# Mutating an antibody against ribosomal protein L29

The target is 50S ribosomal protein L29 from Hyphomicrobiales: MATIVRLSQEQITQLLDEADSMENALKELHAELVDIGTPKETVARFARVHDRFTAVMTFLRRQRELGA

The starting binder is an antibody Fv: VH: EVQLVQSGAEVKKPGESLKISCKGSGYTFIYHAIGWVRQMPGKGLEWMGIIYPHISLIRYSPSFQGQVTISADKSITTAYLQWSSLKASDTAMYYCARDTDSDSWALEYWGQGTLVTVSS VL: DIVMTQTPLSSPVTLGQPASISCRSSQSVKDSGGNTQLSWLQQRPGQPPRLLIYKVSNRASGVPDRFSGSGAGTDFTLKISRVEAEDVGVYYCMQFVGKSVTFGGGTKVEIK

Computed backbone of the complex, before any changes:
């Protein structure tokens, strides 16, 4: 039988705090890439990575709210 | 197909506030920038500023910094241009424009324009 | 700030004849990868602007091959090889890199 590991609300909150910090860093780098005139293709590739990370964060926040 | 549809013409008096809109459709809104361009009657194009909705990054032309507010609402794929207190000199056509689908920095898609008339 | 200077201000042209429009930037319009981000727009009377040329010489979708762009450094040219009635309007050069956008003053093309 597979063991299911369940995160505590405290562990979930800690993960979200760390992920929030990373999301802020991604936002700042995204803005910097725009500001310094980075080639559009490179900015677009970064934006897609940033968007995928944001989608994961939105999903996790929703899962915490539903579990609360 | 990509479309930018702007709100209708406005007739206002000096001192009034105004918010005009630019709704994008037919593309993924957060992957593209929206710029605002002013054209005074009989005059050329003037750059006002740009928004990157994904990160709410807003950059104004120096001539328009502090004169207007650019914003967007990602949930309804709409960009906005806003004045807190209109002046007669704000009478102009206002366009929104989106950057290209290609790997270039260009304004490929344009809204139909919103005519703003400010008179006593 | 980058200044874009267009000449001539007005270009009256006989139908079927060529037109040539110059644009000069006050400084480089390259992105950090070395791509020259110079565009040309067409604005027909009563219409919004339309992208004609991007990255100096690339025609946008649906733009006839009688339109061509060229240039190097800070000097750029838009040519219309044989002007048609539908080409009447104002033409703008434009630089656009990230947050930086500047338009030229415009050149009116009209049939004489």
């Amino acid at each position: 039988m597979a063991t299911i590991v369940r995160l505590s609300q405290e562990q979930i909150t800690q993960l979200l705090d760390e992920a929030d910090s990373m999301e802020n860093a991604l936002k700042e780098l995204h803005a910097e890439l725009v500001d310094i005139g980075t080639p559009k293709e490179t900015v677009a590739r970064f934006a897609r990575v940033h968007d995928r990370f944001t989608a994961v964060m939105t999903f996790l926040r929703r899962q915490r709210e539903l579990g609360a | 197909e990509v479309q930018l549809v702007q709100s209708g013409a406005e007739v206002k008096k000096p001192g009034e506030s105004l918010k005009i809109s630019c709704k994008g459709s037919g593309y993924t809104f957060i992957y593209h920038a929206i710029g605002w361009v002013r054209q005074m009657p009989g005059k050329g194009l003037e750059w006002m500023g740009i928004i990157y909705p994904h990160i709410s990054l807003i950059r104004y032309s120096p001539s328009f910094q502090g004169q207007v507010t650019i914003s967007a609402d990602k949930s309804i794929t709409t960009a906005y241009l806003q004045w807190s207190s209109l002046k007669a000199s704000d009478t102009a056509m206002y366009y929104c424009a989106r950057d290209t689908d290609s790997d270039s920095w260009a304004l490929e898609y344009w809204g139909q324009g919103t005519l703003v008339t400010v008179s006593s | 700030d980058i200044v874009m200077t267009q000449t001539p201000l007005s270009s009256p042209v006989t139908l079927g004849q060529p037109a040539s429009i110059s644009c000069r930037s006050s400084q480089s319009v390259k992105d950090s990868g070395g791509n020259t981000q110079l565009s040309w727009l067409q604005q027909r009377p009563g219409q919004p602007p339309r992208l004609l040329i991007y990255k100096v010489s690339n025609r946008a979708s649906g733009v006839p091959d009688r339109f061509s762009g060229s240039g190097a450094g800070t000097d750029f040219t838009l040519k219309i090889s044989r002007v048609e009635a539908e080409d009447v309007g104002v033409y703008y050069c434009m630089q656009f890199v990230g947050k930086s956008v500047t338009f030229g003053g415009g050149t009116k093309v009209e049939i004489k």

HC and LC mark the antibody's heavy and light chains, each numbered sequentially. The site spans two target helices and the loop between them, Gly37 to Pro39. HC CDR-H1 and CDR-H2 face the helices, CDR-H3 sits by target Lys40, and the LC meets the loop.

All structures and binding changes here are computed predictions, with no measurement to confirm them. Each design is compared with the baseline, the best design up to that point.

## HC p.Thr100Leu

Q: What does leucine do in place of this CDR-H3 threonine?

A: Predicted affinity is essentially unchanged, so threonine stays. Either residue hydrogen-bonds to target Lys40 through its own backbone, which may explain why the side chain matters little, even though neighboring contacts shift.

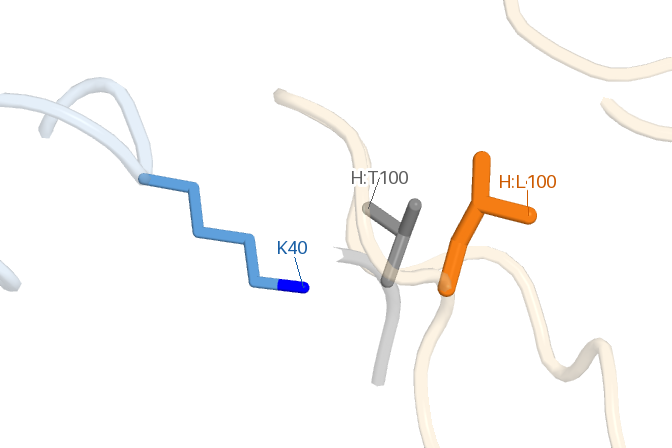
HC p.Thr100Leu beside target Lys40, with the old side chain gray, the new one orange and target residues blue. Only one of the repeated predictions is pictured each time, with dashes for its possible hydrogen bonds; the text counts only contacts that most of the models share.

## HC p.Tyr31Phe

Q: What happens when this CDR-H1 ring has no hydroxyl?

A: Predicted affinity increases, and HC Phe31 joins the baseline. Tyrosine lies against target Arg48 and Asp51 and hydrogen-bonds to the latter. Phenylalanine gives up that bond, keeps the packing and also reaches target Ala47. A snug nonpolar fit seems worth more here than a polar bond that competes with water.

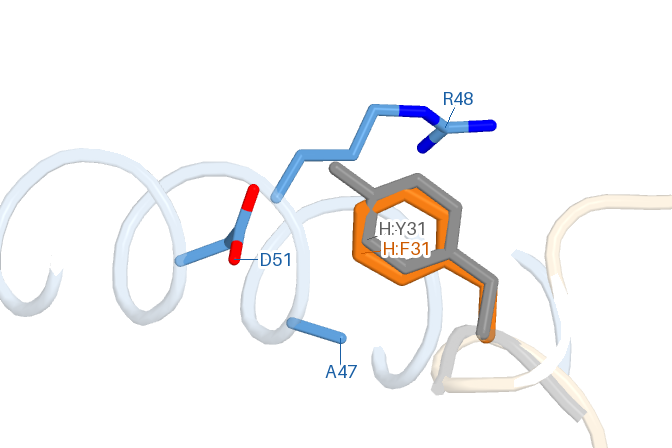
HC p.Tyr31Phe with target Ala47, Arg48 and Asp51.

## HC p.Phe31Ile

Q: How does a branched hydrophobic side chain compare with the ring?

A: It comes out behind in the prediction. Isoleucine still meets target Ala47 and Arg48 but no longer Asp51, and HC His54 loses touch with target His30 and Ala47. A flat ring probably spans this helix surface better.

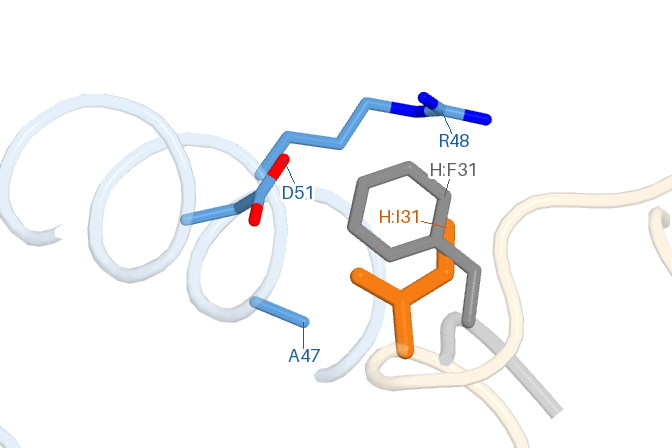
HC p.Phe31Ile with target Ala47, Arg48 and Asp51.

## LC p.Asp31Tyr

Q: What if this CDR-L1 aspartate becomes aromatic?

A: The result is a large predicted loss. Aspartate rests against Pro39 in the target loop. The tyrosine design cannot be placed reliably on the target, so its contacts are unknown; added bulk or lost charge could be responsible.

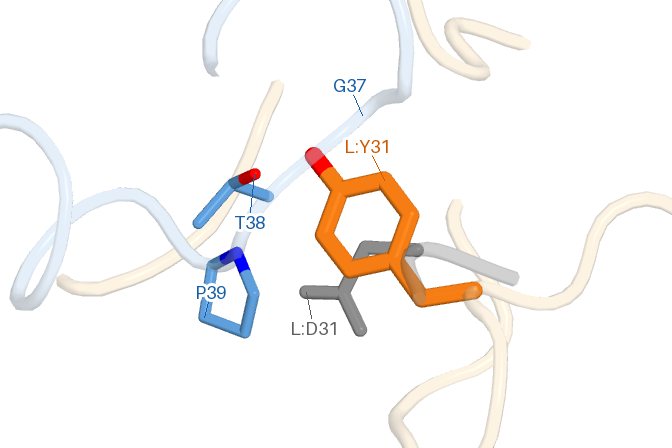
LC p.Asp31Tyr with target Gly37, Thr38 and Pro39.

## HC p.Ser102Asp

Q: Does a negative charge at this CDR-H3 position make a difference?

A: The prediction is about level, and serine stays. Aspartate keeps serine's backbone hydrogen bond to target Lys40 but forms no salt bridge, so the charge appears to go unused.

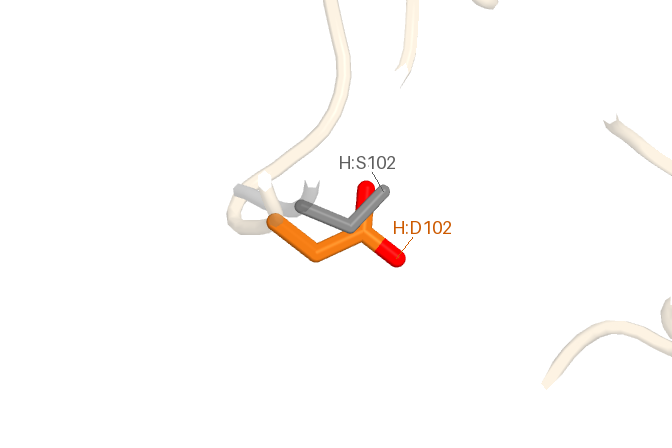
HC p.Ser102Asp, with no target residue close enough to draw.

## HC p.Ser102Leu

Q: And leucine at the same position?

A: This mutation is predicted to stabilize the complex and is carried forward. The backbone hydrogen bond to target Lys40 disappears, and leucine only grazes that residue. The contacts do not explain the gain.

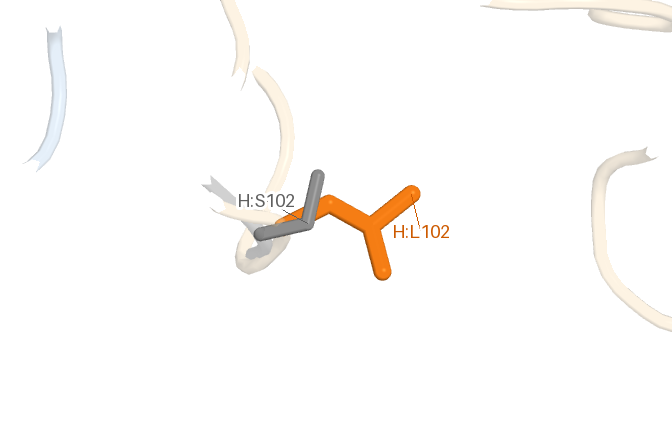
HC p.Ser102Leu, with no target residue within drawing range.

## HC p.Phe31Ser/p.His54Tyr/p.Arg59His

Q: How do these CDR-H1 and CDR-H2 mutations fare together?

A: Predicted affinity decreases sharply. HC Ser31 loses the ring's packing, HC His59 loses arginine's salt bridge to target Asp35, and HC Ile30 no longer touches target Asp51. HC Tyr54 leaves target Ala47 but hydrogen-bonds to target Thr54 and the backbone of His50 and Asp51. The new bonds apparently cannot offset the losses, though no single mutation can be blamed.

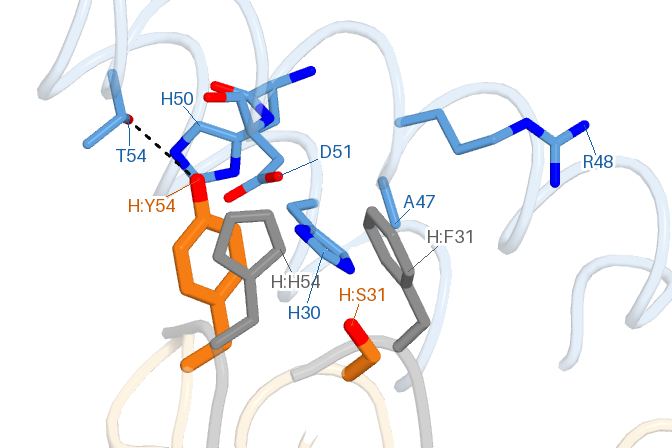
HC p.Phe31Ser/p.His54Tyr with target His30, Ala47, Arg48, His50, Asp51 and Thr54.

## HC p.Ile30Thr

Q: What does a smaller, polar residue do here in CDR-H1?

A: It is predicted to destabilize the complex. Isoleucine leans on target Asp51, whereas threonine makes no lasting contact. Neighboring HC Phe31 also slips off target Ala47 and Arg48, suggesting that isoleucine helps position the ring.

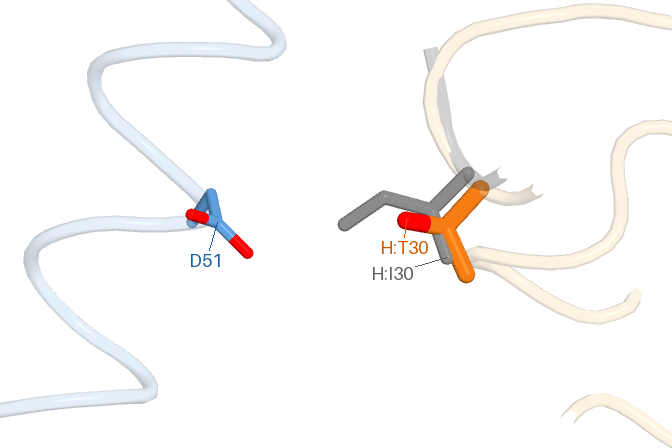
HC p.Ile30Thr beside target Asp51.

## LC p.Gly33Asn

Q: What follows from giving this CDR-L1 glycine a side chain?

A: The design falls far behind in the prediction. Asparagine presses against target Pro39, which glycine only brushes, but LC Ser32 loses its side-chain hydrogen bond to the backbone of target Gly37. HC His54 also parts from target His30. Glycine may allow a loop shape that a side chain disturbs.

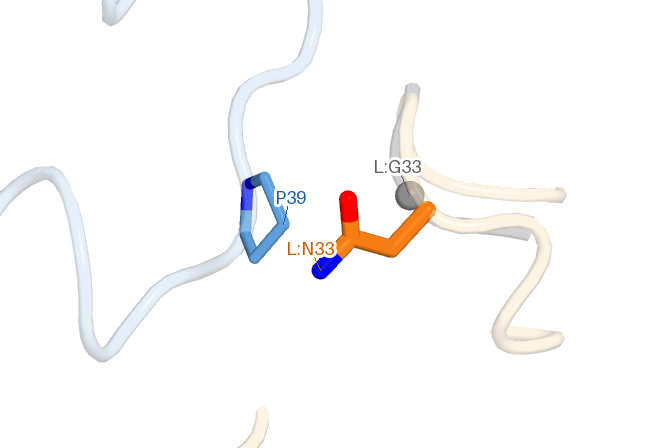
LC p.Gly33Asn beside target Pro39.

## LC p.Asp31Asn

Q: How does aspartate's neutral look-alike perform in CDR-L1?

A: Predicted affinity decreases steeply. Packing against target Pro39 fades to glancing contact with Gly37 and Pro39. Because the two side chains are similar in size, the carboxylate itself probably matters, although it makes no modelled salt bridge to the target.

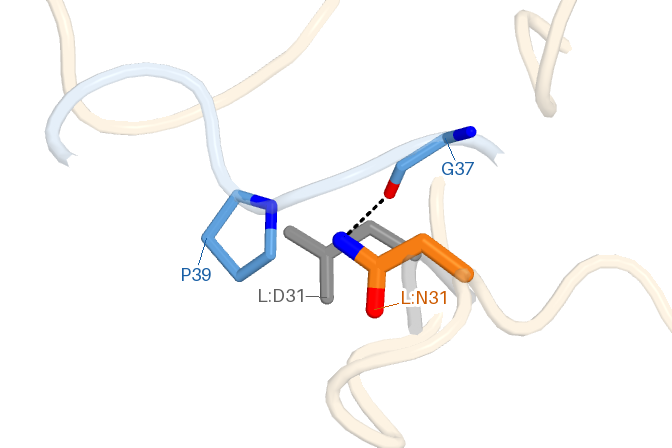
LC p.Asp31Asn with target Gly37 and Pro39.

## HC p.Asp103Trp

Q: What if tryptophan replaces this CDR-H3 acid?

A: A large predicted loss follows. Despite their like charges, the baseline aspartate sits against target Glu41 and hydrogen-bonds to its backbone. Tryptophan keeps only the packing, and HC His54 loses target His30. The hydrogen bond, or a compact side chain, may outweigh any relief from repulsion.

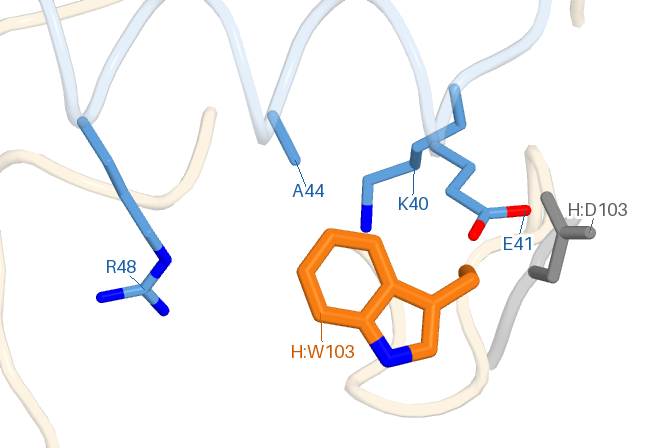
HC p.Asp103Trp with target Lys40, Glu41, Ala44 and Arg48.

## HC p.Leu57Val / LC p.Asp31Thr/p.Val97Thr

Q: What comes of changing CDR-H2, CDR-L1 and CDR-L3 at once?

A: The combination is predicted to destabilize the complex strongly. In the baseline, HC Leu57 covers target Ala31 and Val34, LC Asp31 meets target Pro39, and LC Val97 meets target Gly37. The new design yields no trustworthy binding arrangement, so the loss cannot be traced to particular contacts.

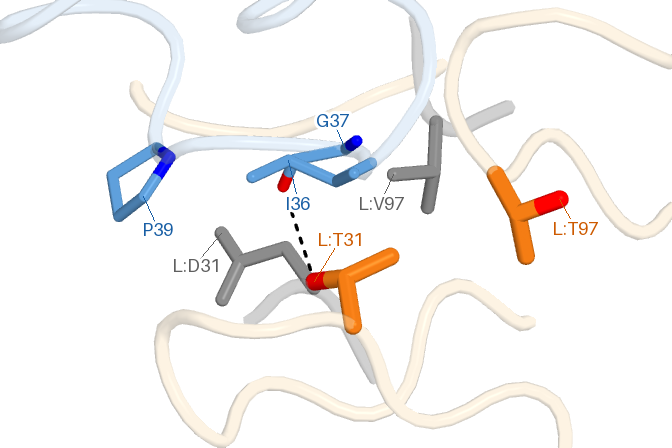
LC p.Asp31Thr/p.Val97Thr with target Ile36, Gly37 and Pro39.

## HC p.Phe31Tyr

Q: How does the original CDR-H1 tyrosine do in the current baseline?

A: Predicted affinity decreases. The hydrogen bond to target Asp51 returns and the contact with target Ala47 goes. This mirrors the earlier comparison, so the preference for phenylalanine holds with either serine or leucine at HC position 102.

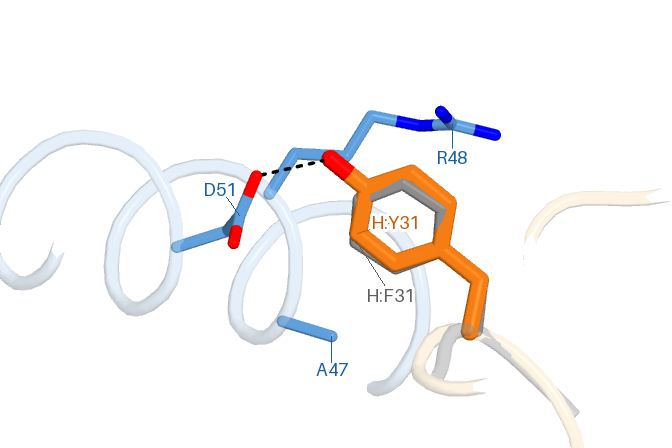
HC p.Phe31Tyr with target Ala47, Arg48 and Asp51.

## HC p.Ile55Asp / LC p.Ser32Thr/p.Phe96Trp

Q: What does an acid in CDR-H2 do alongside larger residues in CDR-L1 and CDR-L3?

A: The design comes out ahead in the prediction, and all three mutations enter the baseline. HC Ile55 lies against target Lys27, His30 and Ala31. Aspartate trades Ala31 for target His50 and adds hydrogen bonds, to His30 through its side chain and to Lys27 through its backbone. An acid plausibly suits this patch of lysine and histidines.

LC Thr32 keeps serine's hydrogen bonds to target Gly37 and adds packing there, while LC position 96 has no stable target contact before or after. Nearby, HC Tyr52 and Leu57 now reach target His30, and HC His54 bonds to target His50 but leaves Asp51. LC Val97 drops its contact with target Gly37. The gain belongs to the set, since no design isolates its members.

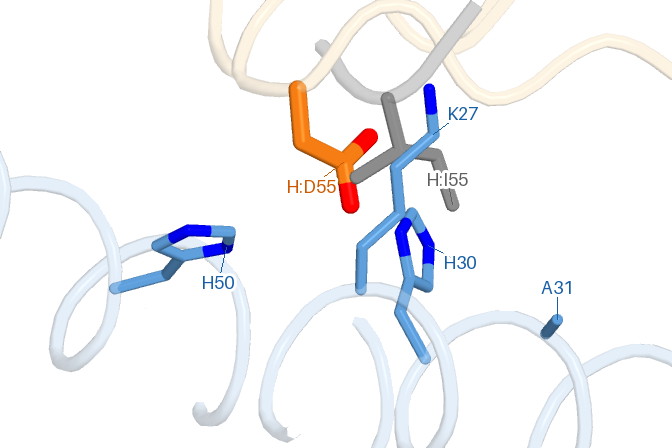
HC p.Ile55Asp with target Lys27, His30, Ala31 and His50.

## HC p.Trp105Asp

Q: What happens when a small acid takes this CDR-H3 tryptophan's place?

A: Predicted affinity decreases greatly. Tryptophan spreads over target Pro39, Lys40 and Val43 and hydrogen-bonds to the backbone of Thr38. Aspartate hardly reaches Lys40, and HC Asp99 and Asp103 lose contacts too. An opposite charge near that lysine seems a poor substitute for a broad ring.

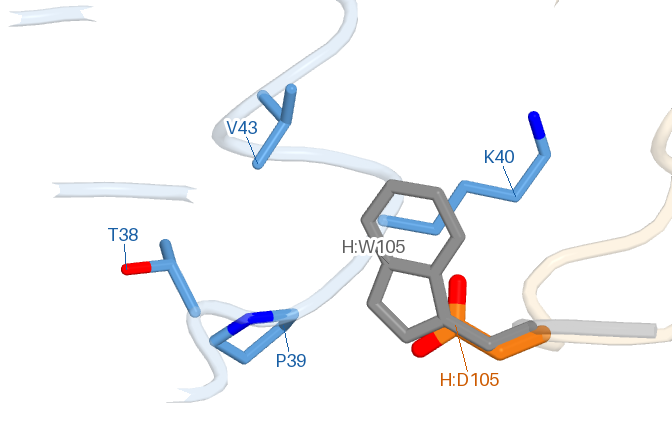
HC p.Trp105Asp with target Thr38, Pro39, Lys40 and Val43.

## LC p.Asp31Ser

Q: How does a small hydroxyl side chain fare at this CDR-L1 position?

A: It brings a predicted loss. Serine gives up the packing against target Pro39 and just skims Gly37, although LC Thr32 gains a hydrogen bond to the backbone of target Ile36. This again suggests a role for the carboxylate.

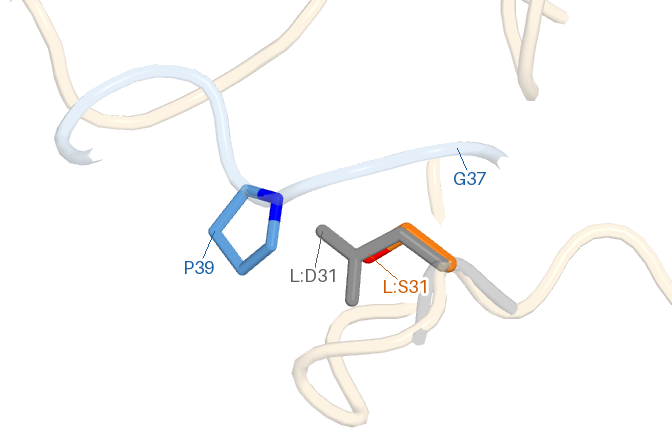
LC p.Asp31Ser with target Gly37 and Pro39.

## HC p.Asp55Arg/p.Leu57His / LC p.Asp31Ser

Q: What if that serine comes with a charge reversal and a histidine in CDR-H2?

A: The design lands far behind in the prediction. Its placement is too uncertain to show what replaces the contacts of HC Asp55 and Leu57 around target His30, or of LC Asp31 at target Pro39. Serine alone costs less, so the HC pair probably adds to the loss, perhaps by putting arginine near the like-charged target Lys27.

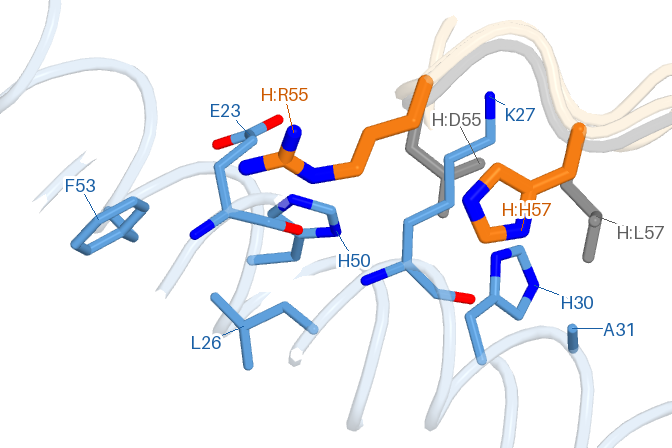
HC p.Asp55Arg/p.Leu57His laid onto the baseline's pose, with target residues including Lys27, His30, Ala31 and His50.

## HC p.Ile30His/p.Trp105Tyr / LC p.Gly33Met

Q: How do new rings in CDR-H1 and CDR-H3 combine with methionine in CDR-L1?

A: Predicted affinity decreases, and the baseline stands. HC His30 hydrogen-bonds to target Asp51 where isoleucine packs. HC Tyr105 preserves tryptophan's contacts except target Val43, and LC Met33 meets target Pro39 more fully than glycine does. Among other shifts, HC His54 loses its bond to target His50 and LC Lys99 leaves target Asp35. The individual effects cannot be separated.

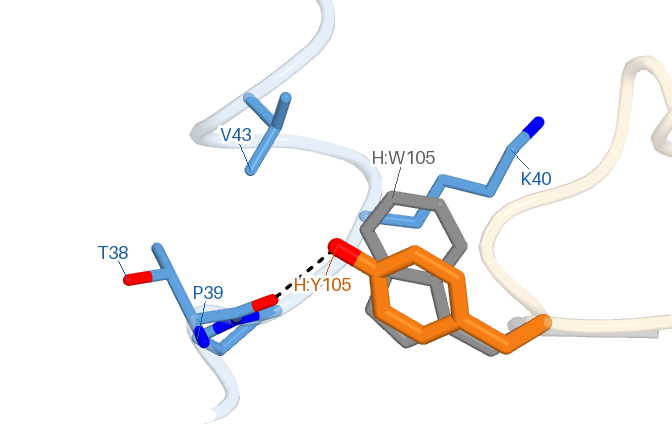
HC p.Trp105Tyr with target Thr38, Pro39, Lys40 and Val43.

## HC p.Tyr31Phe/p.Ile55Asp/p.Ser102Leu / LC p.Ser32Thr/p.Phe96Trp

The best design overall carries these five mutations: VH: EVQLVQSGAEVKKPGESLKISCKGSGYTFIFHAIGWVRQMPGKGLEWMGIIYPHDSLIRYSPSFQGQVTISADKSITTAYLQWSSLKASDTAMYYCARDTDLDSWALEYWGQGTLVTVSS VL: DIVMTQTPLSSPVTLGQPASISCRSSQSVKDTGGNTQLSWLQQRPGQPPRLLIYKVSNRASGVPDRFSGSGAGTDFTLKISRVEAEDVGVYYCMQWVGKSVTFGGGTKVEIK

It comes out far ahead of the start in the prediction, with moderate confidence in its modelled interface.

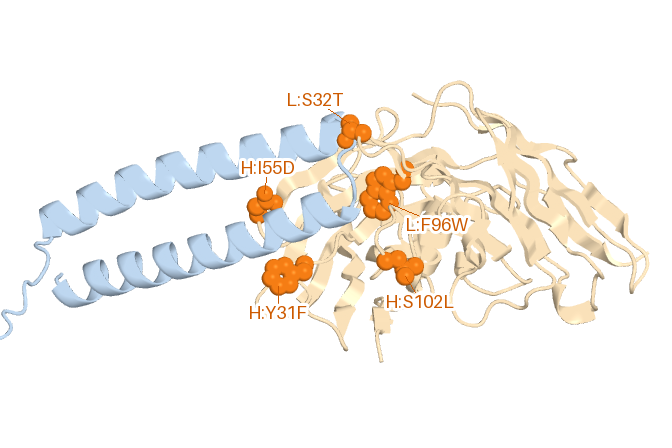
The whole final complex, with the target pale blue, the binder pale orange and side chains that differ from the start as orange spheres.

## What this target wants from a binder

Along the helices, the predictions favor hydrophobic packing from HC Ile30 and Phe31 around target Ala47, Arg48 and Asp51, with phenylalanine ahead of tyrosine or isoleucine at position 31. The best design also sets HC His54 and Asp55 against the target histidines, HC Leu57 on target Val34, and HC Arg59 opposite target Asp35, though support for these comes only from combined mutations.

Around the target loop and Lys40, the predictions favor the broad ring of HC Trp105 and the compact HC Asp103, alongside the untested salt bridge from HC Asp99. In CDR-L1 they favor Asp31 and Gly33, flanking a small hydroxyl residue that bonds to the backbone of target Gly37. Leucine is preferred at HC position 102, for unclear reasons.

The predictions argue against replacing LC Asp31, adding bulk at LC position 33 or HC position 103, and trading the packing of HC positions 30, 31 or 105 for small polar side chains. At this site, an extra hydrogen bond or contact does not by itself mean higher predicted affinity.